# Nanobody replacements against an anti-sigma factor antagonist

The target is an anti-sigma factor antagonist from Bacteroidota.

Target sequence: MDVEKENFSDVMVLTLVAKDANLSRSDIFKEYVFEEIESGESNIVISFENVEYLDSSFLGALVAILKKLTPIGGKLVLVELNNDIQNLFELTRLDKIFIIRNSVDSAYIEFKK

Starting nanobody, numbered sequentially along the chain: DVQLQASGGGSVQAGGSLRLSCVASQNIFANSDVGWYRQVPGSQRERVALIVEDETFYAGSVEGRFTISRDNAKNSIYLQMNNLKPEDSAVYYCRATNSNTYWGQGTQVTVSS

Folding the sequences together gives this model.
């Protein structure tokens, strides 16, 4: 369990603790988030402040989470991506699919729209 | 270098009120996301109240009891804390975020039952 959880203003913030977001962690993380969504969470922020590297399996997990949230009117905001990860999202055009903000604090405005 | 000075803490009986103040050494609050956080020893720092793009956000545990405000003329932010509970006892920190993040040194709030 490499995730720190905070609830604030009806938003669940998940901070990834590990430096590497890789295949061995992607399914466990996705299942954890799916359980939270099924228990009623629909407004989710994921912080990458500690993450230096991520791979395609973790990108797949993020897409799956977004797909699970969309039908229930939920929102997913990603924050604190380092430059390399930001560039990866831009190169793959995932920046067009995900809502990305600079910080956890700034992400809250997305849930008032 | 910008410094944030938090004050207004103290000891109070449950049900009482306190008003925290945070003064910045330079005029930064008008163009920043601002907030109050709190921490008890052994726990991670948690969000209490935020102002982002002139919208306010509160932790569920304090909503209706606490009010965050900003006075740009005085280069200050405040936290009015009403109906205090022992669970509100903590060190309270102010924060401002623009291209940089600035923290105050903290002010102790102790609520006795």
């Amino acid at each position: 369990m490499d995730v720190e959880k905070e609830n604030f203003s009806d938003v669940m913030v998940l901070t990834l603790v590990a430096k590497d977001a890789n295949l061995s962690r992607s399914d466990i993380f996705k299942e954890y988030v799916f359980e939270e969504i099924e228990s009623g969470e629909s407004n989710i922020v994921i912080s990458f402040e500690n993450v230096e590297y991520l791979d395609s399996s973790f990108l797949g997990a993020l897409v799956a989470i977004l797909k699970k949230l969309t039908p229930i009117g939920g929102k997913l905001v990603l924050v604190e991506l380092n430059n390399d990860i930001q560039n990866l999202f831009e190169l793959t055009r995932l920046d067009k699919i995900f809502i990305i903000r600079n910080s956890v604090d700034s992400a809250y405005i997305e849930f008032k729209k | 270098d910008v410094q944030l000075q938090a004050s207004g803490g103290g000891s109070v009986q449950a049900g009482g009120s306190l008003r925290l103040s945070c003064v910045a050494s330079q005029n930064i609050f008008a163009n920043s996301d601002v907030g109050w956080y709190r921490q008890v020893p052994g726990s991670q720092r948690e969000r209490v109240a935020l102002i982002v793009e002139d919208e306010t956000f509160y932790a569920g545990s304090v909503e209706g009891r606490f009010t965050i405000s900003r006075d740009n003329a005085k280069n200050s932010i405040y936290l009015q804390m009403n109906n205090l509970k022992p669970e509100d006892s903590a060190v309270y920190y102010c924060r401002a975020t623009n291209s940089n993040t600035y923290w105050g040194q903290g002010t102790q709030v102790t609520v006795s039952s």

All structures and outcomes here are computed predictions, judged at the binding interface, and none is measured.

## Round 1: L50V

Leu50, in the binder's CDR2, rests against the target's Phe8, Asp105 and Tyr108. What happens when it becomes valine?

The modelled interaction gets weaker, and the starting design remains the parent for the next round. Val50 reaches only Phe8, and a new contact between binder Glu55 and target Lys112 does not compensate. Valine is probably too short to span this patch.

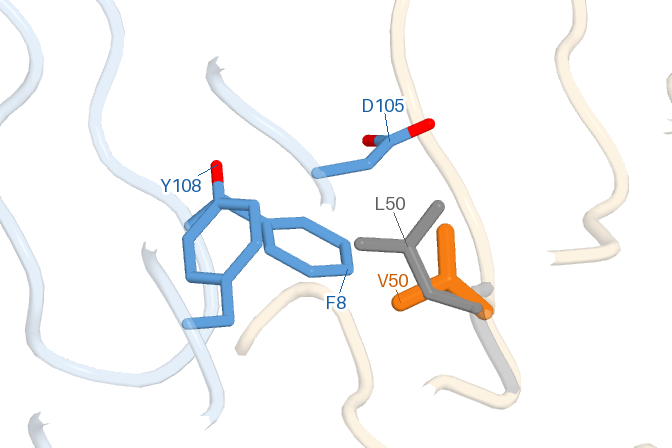
L50V beside target Phe8, Asp105 and Tyr108, with the old side chain gray, the new one orange and target residues blue. The close-ups each come from a single predicted structure, whose polar contacts are dashed; only those that persist from model to model count as bonds in the text.

## Round 2: T97E

Thr97, in the binder's CDR3, has no steady contact with the target. How does glutamate fare here?

It is predicted to boost binding, so T97E joins the parent. Glu97 forms a hydrogen bond with target Ser103, which seems to outweigh the cost of bringing a negative charge near the target's Asp105.

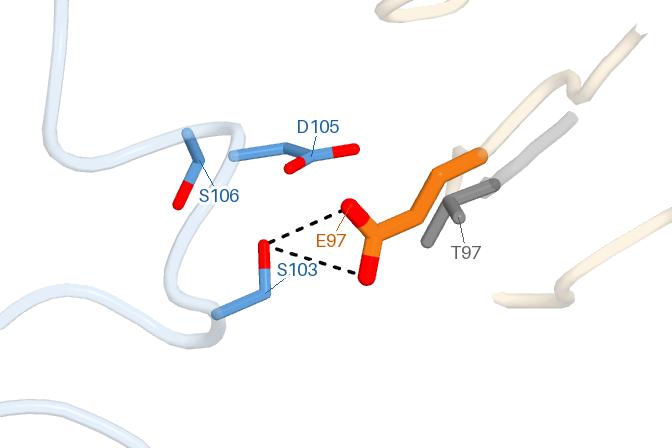
T97E with target Ser103, Asp105 and Ser106.

## Round 3: F57D

The ring of binder Phe57, in CDR2, lies against target Phe8, Ser9, Tyr108, Ile109 and Lys112. What follows if aspartate takes its place?

The design is far less likely to bind, by the model, and Phe57 stays. The variant cannot be placed reliably on the target. A small charged group is presumably a poor substitute for a ring covering so much nonpolar surface.

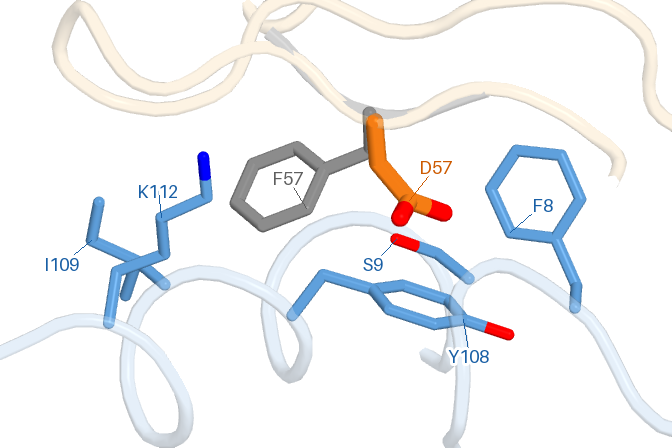
F57D laid onto the parent's pose, with target Phe8, Ser9, Tyr108, Ile109 and Lys112.

## Round 4: D33W

Asp33, in the binder's CDR1, only grazes target Ser106. What does tryptophan do in this spot?

It is expected to reduce affinity sharply and is dropped. Trp33 does settle against Ser106, so the contacts alone do not explain the loss. The bulky ring may fit poorly at this polar edge.

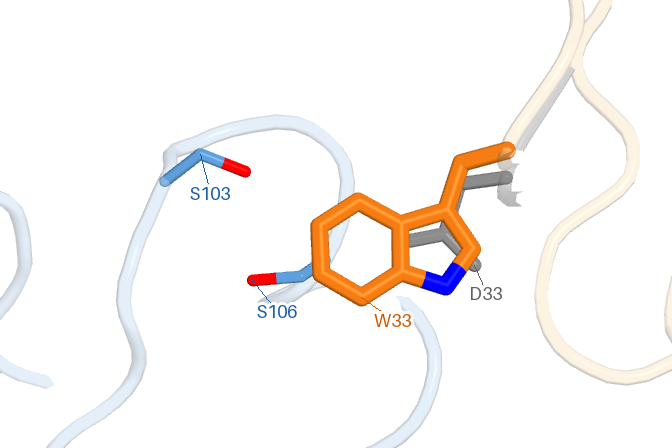
D33W with target Ser103 and Ser106.

## Round 5: L50I and V52S

In the binder's CDR2, Leu50 contacts target Phe8, Asp105 and Tyr108, while Val52 brushes target Asp105, Ser106 and Ile109. How do isoleucine and serine compare?

Together they are predicted to diminish binding, and neither is kept. Both positions retain their partners, and binder Arg47 even gains contact with Tyr108. Isoleucine's different branching or serine's polarity could be responsible, but the contacts offer no clear cause.

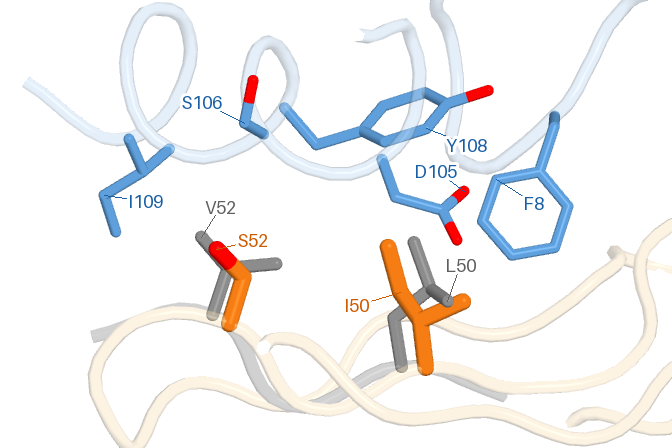
L50I and V52S with target Phe8, Asp105, Ser106, Tyr108 and Ile109.

## Round 6: V52Y

Binder Val52 sits just within reach of target Asp105, Ser106 and Ile109. What comes of putting tyrosine there?

The replacement is expected to hurt badly, so valine remains. No dependable bound arrangement emerges. Valine's light contact may not mean there is room for an aromatic ring beside the target's helix.

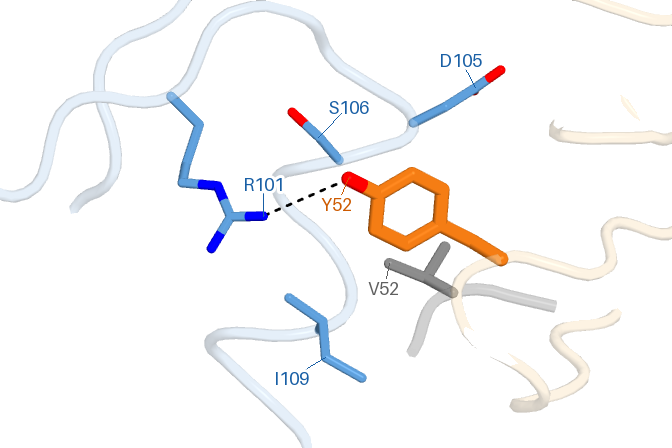
V52Y with target Arg101, Asp105, Ser106 and Ile109.

## Round 7: D33T and V52A

Binder Asp33 skims target Ser106, and binder Val52 skims Asp105, Ser106 and Ile109. What if they become threonine and alanine?

Predicted binding is about the same, and the parent stands. Thr33 leans on target Asp105, while Ala52 keeps faint contact with Asp105 and Ile109. Both replacements may be tolerated, or a gain from one may cancel a loss from the other.

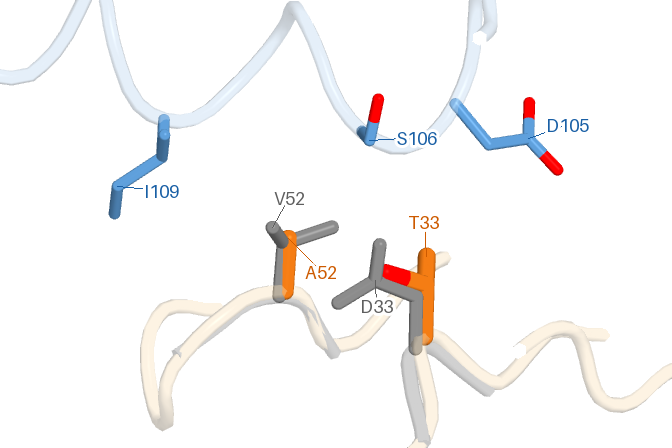
D33T and V52A with target Asp105, Ser106 and Ile109.

## Round 8: E97D

Binder Glu97 hydrogen-bonds to target Ser103 and lies near target Asp105. How does aspartate, with the same charge, perform?

The modelled interaction weakens, and Glu97 is retained. Asp97 hardly reaches Ser103, and the hydrogen bond disappears. Glutamate's extra methylene group apparently supplies the length that this bond needs.

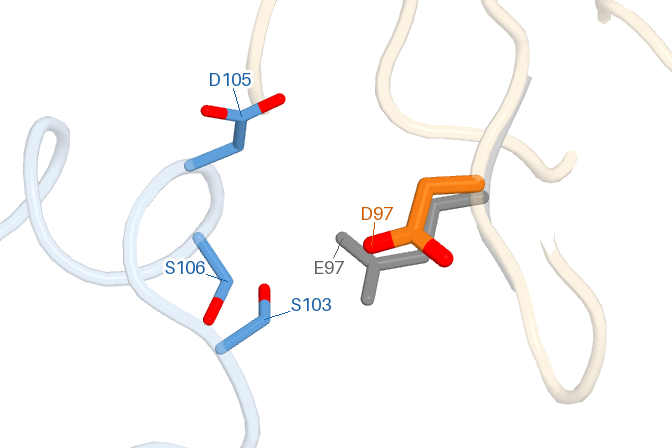
E97D with target Ser103, Asp105 and Ser106.

## Round 9: L50Y

Binder Leu50 meets target Asp105 and two target rings, Phe8 and Tyr108. What is the effect of tyrosine at this position?

By the model, the variant is much less likely to bind, and it is set aside. Its position on the target is uncertain, so no new contacts can be trusted. Tyrosine is plausibly too large for the space that leucine fills.

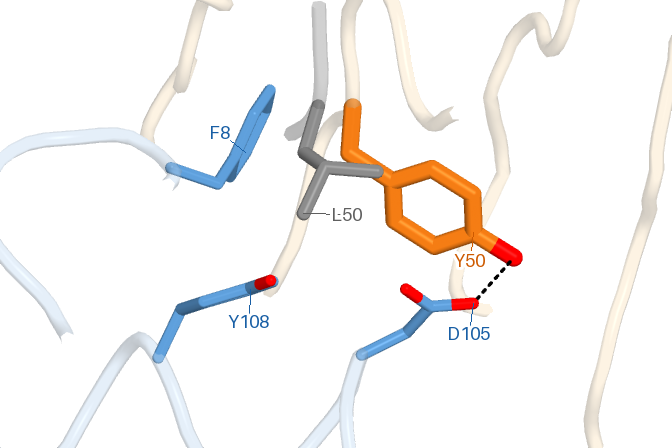
L50Y with target Phe8, Asp105 and Tyr108.

## Round 10: D33N

Binder Asp33 makes only glancing contact with target Ser106. What happens when its acid becomes the amide of asparagine?

The replacement is expected to enhance affinity and enters the parent alongside T97E. Asn33 lightly touches target Ser103, Asp105 and Ser106. With so little direct contact, the likely benefit is removing a negative charge near Asp105 without adding the bulk of a tryptophan.

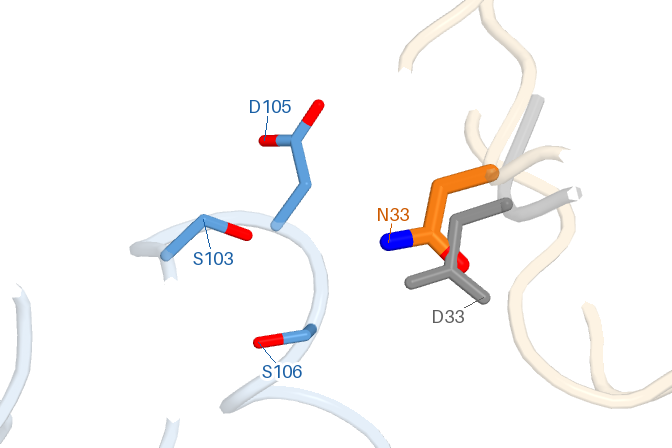
D33N with target Ser103, Asp105 and Ser106.

## Round 11: E55L and F57D

In the parent's CDR2, Glu55 rests on target Ile109, and Phe57 covers target Phe8, Tyr108, Ile109 and Lys112. How does the design fare with leucine at 55 and aspartate at 57?

The modelled interaction gets much weaker, and both replacements are discarded. Leu55 contacts Ile109 and Lys112. Asp57 hydrogen-bonds to target Ser9 and Tyr108, lies against Tyr108 and forms a salt bridge with Lys112, but loses Phe8. These polar bonds probably cannot repay the loss of the ring, as round 3 also suggests, although Leu55 may share the blame.

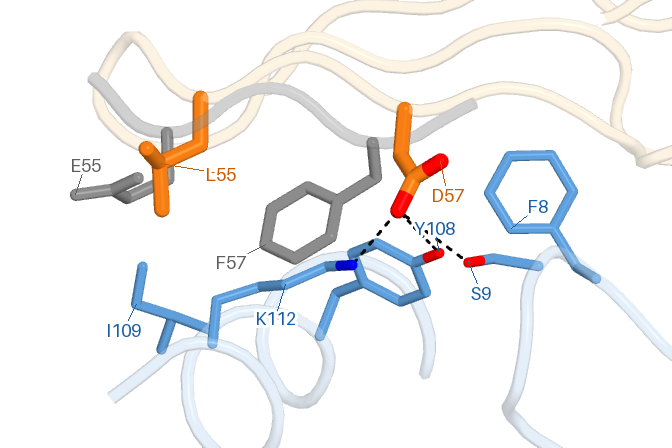
E55L and F57D with target Phe8, Ser9, Tyr108, Ile109 and Lys112.

## Round 12: F57V

Binder Phe57 spans target Phe8, Tyr108, Ile109 and Lys112. What about valine, which is smaller but also nonpolar?

Valine is predicted to diminish binding, so the ring stays. Val57 holds on to Phe8 and Tyr108 but loses Ile109 and Lys112. The penalty is milder than for aspartate, suggesting that both nonpolar character and size matter here.

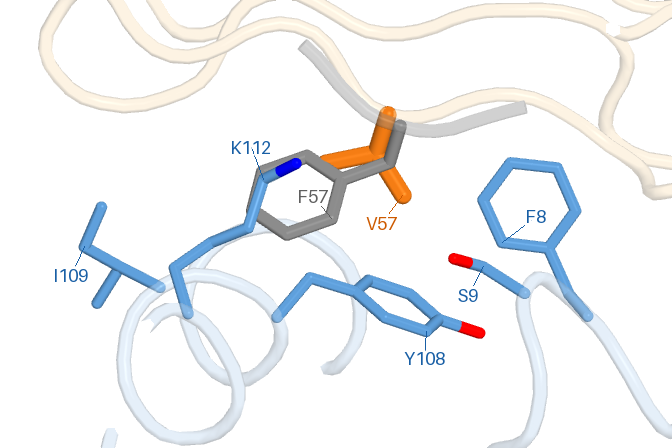
F57V with target Phe8, Ser9, Tyr108, Ile109 and Lys112.

## Round 13: E55D and R95K

Binder Glu55 contacts target Ile109, and Arg95 in CDR3 forms a salt bridge with target Asp105. What results from swapping in aspartate and lysine, which preserve both charges?

The pair is expected to help, and both pass into the parent. Lys95 keeps the bridge to Asp105, while Asp55 shifts to target Lys112. Elsewhere in the binder, Val52 settles against target Tyr108 and Ile109, Glu53 gains a salt bridge with Lys112, and Phe57 lets go of Ile109. CDR2 seems to sit better along the helix, but neither replacement can be credited alone.

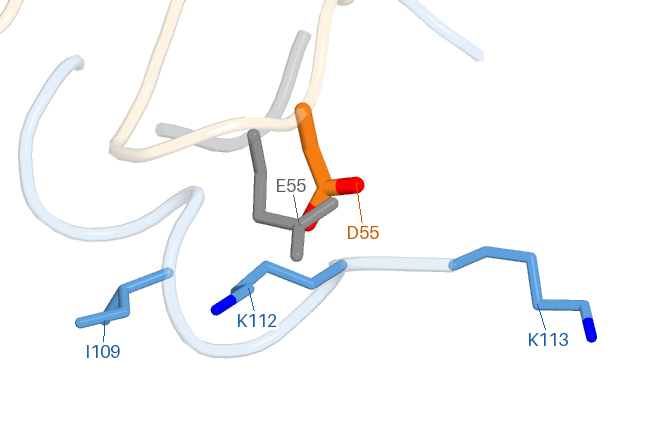
E55D with target Ile109, Lys112 and Lys113.

## Round 14: D55E and F57L

Binder Asp55 now touches target Lys112, and binder Phe57 meets Phe8, Ser9, Tyr108, Phe111 and Lys112. What if glutamate returns at 55 while 57 becomes leucine?

This combination is expected to reduce affinity greatly and is not carried forward. Glu55 moves back to target Ile109, and Leu57 keeps the ring's partners except Phe111. Binder Arg47 gains Tyr108, but the contacts that Val52 and Glu53 acquired in round 13 vanish. The closer fit of CDR2 appears to be undone, by either replacement or by both.

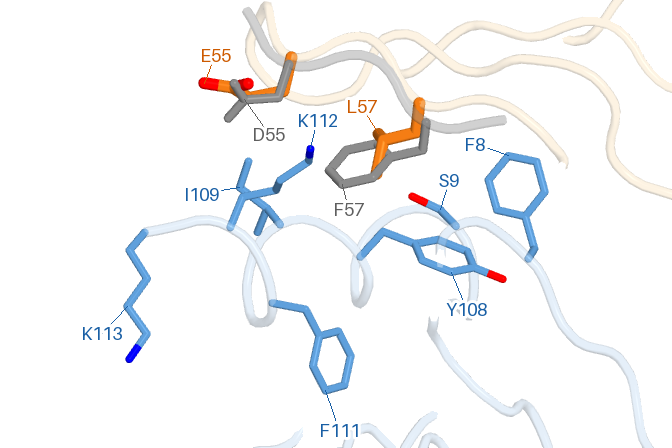
D55E and F57L with target Phe8, Ser9, Tyr108, Ile109, Phe111, Lys112 and Lys113.

## Round 15: L50N

Binder Leu50 still nestles among target Phe8, Asp105 and Tyr108. How does asparagine, a polar residue of similar size, compare?

The model makes this design far less likely to bind, and leucine is kept. No reliable complex is predicted. An amide is probably costly to bury beside aromatic rings, so size alone does not seem to satisfy this position.

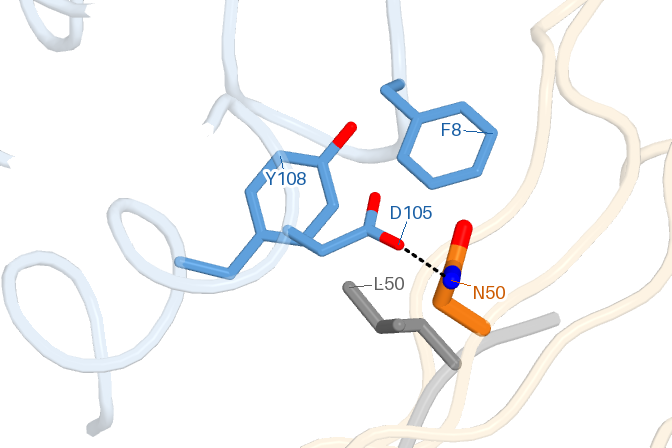
L50N with target Phe8, Asp105 and Tyr108.

## Round 16: K95N

Binder Lys95 pairs with target Asp105 in a salt bridge. What does asparagine do in its place?

It is expected to hurt, leaving the parent unchanged. Asn95 only grazes Asp105, and the bridge is gone. Arginine and lysine both make that bridge, which points to a need for a long, positively charged side chain.

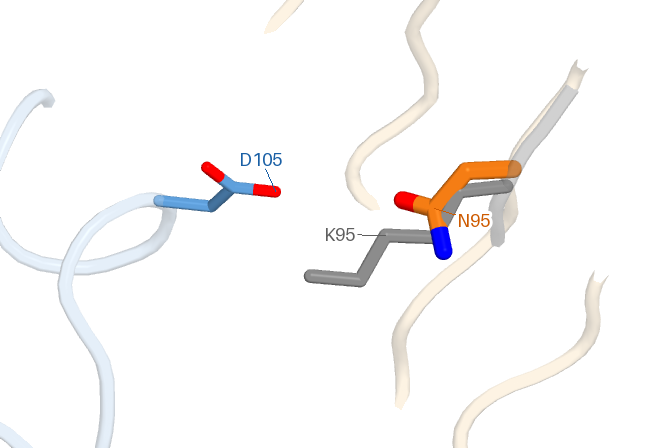
K95N with target Asp105.

## Round 17: N33D and E97K

Binder Asn33 brushes target Asp105 and Ser106, while binder Glu97 hydrogen-bonds to Ser103 near the like charge of Asp105. What happens with aspartate at 33 and lysine at 97?

The modelled interaction becomes far weaker, and the pair is rejected. Lys97 lies against Ser103 with neither the hydrogen bond nor a salt bridge to Asp105, and Asp33 lightly touches Ser103, Asp105 and Ser106.

CDR2 also shifts. Binder Glu53 trades target Lys112 for Arg101, binder Asp55 and Phe57 gain target Ile109, Val52 loses target Tyr108, and Phe57 loses target Ser9. The restored charge at 33 and the missing hydrogen bond at 97 may both contribute, in line with rounds 10 and 8.

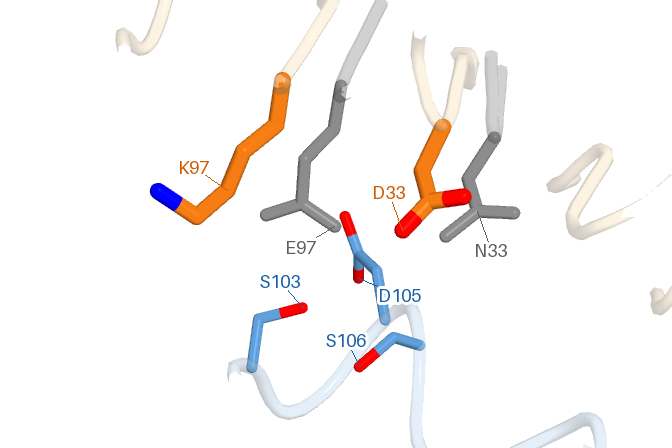
N33D and E97K with target Ser103, Asp105 and Ser106.

## The design with D33N, E55D, R95K and T97E

The best design overall is the parent formed in round 13. Its modelled interaction is much stronger than that of the starting nanobody, and its interface is predicted with confidence.

Final sequence: DVQLQASGGGSVQAGGSLRLSCVASQNIFANSNVGWYRQVPGSQRERVALIVEDDTFYAGSVEGRFTISRDNAKNSIYLQMNNLKPEDSAVYYCKAENSNTYWGQGTQVTVSS

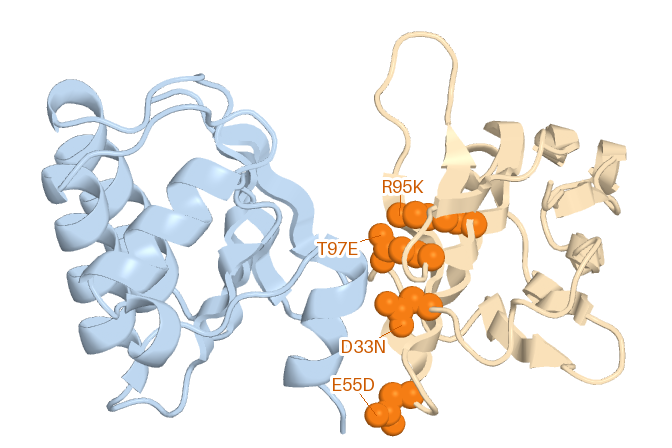
The whole final complex, with the target pale blue, the binder pale orange and the side chains that differ from the start as orange spheres.

## What this target wants from a binder

The predictions favor a nonpolar core over target Phe8 and Tyr108, supplied by leucine at binder position 50 and phenylalanine at 57. Beside it, a compact Val52 meets target Tyr108 and Ile109, while binder Glu53 and Asp55 engage target Lys112.

Around target Asp105, they favor a long positive side chain at binder position 95, a neutral asparagine at 33, and a glutamate at 97 that can reach target Ser103. Several unaltered binder residues also make contacts, though their importance is untested. Tyr37 hydrogen-bonds to target Asp105 and Gln44 to target Glu4, Arg47 forms salt bridges with target Glu6 and Asp105, and Tyr58 makes a backbone hydrogen bond with target Ser9.

The predictions disfavor large rings at binder positions 33, 50 and 52, smaller or polar residues at 50 and 57, a shorter acid at 97, and loss of the salt bridge at 95.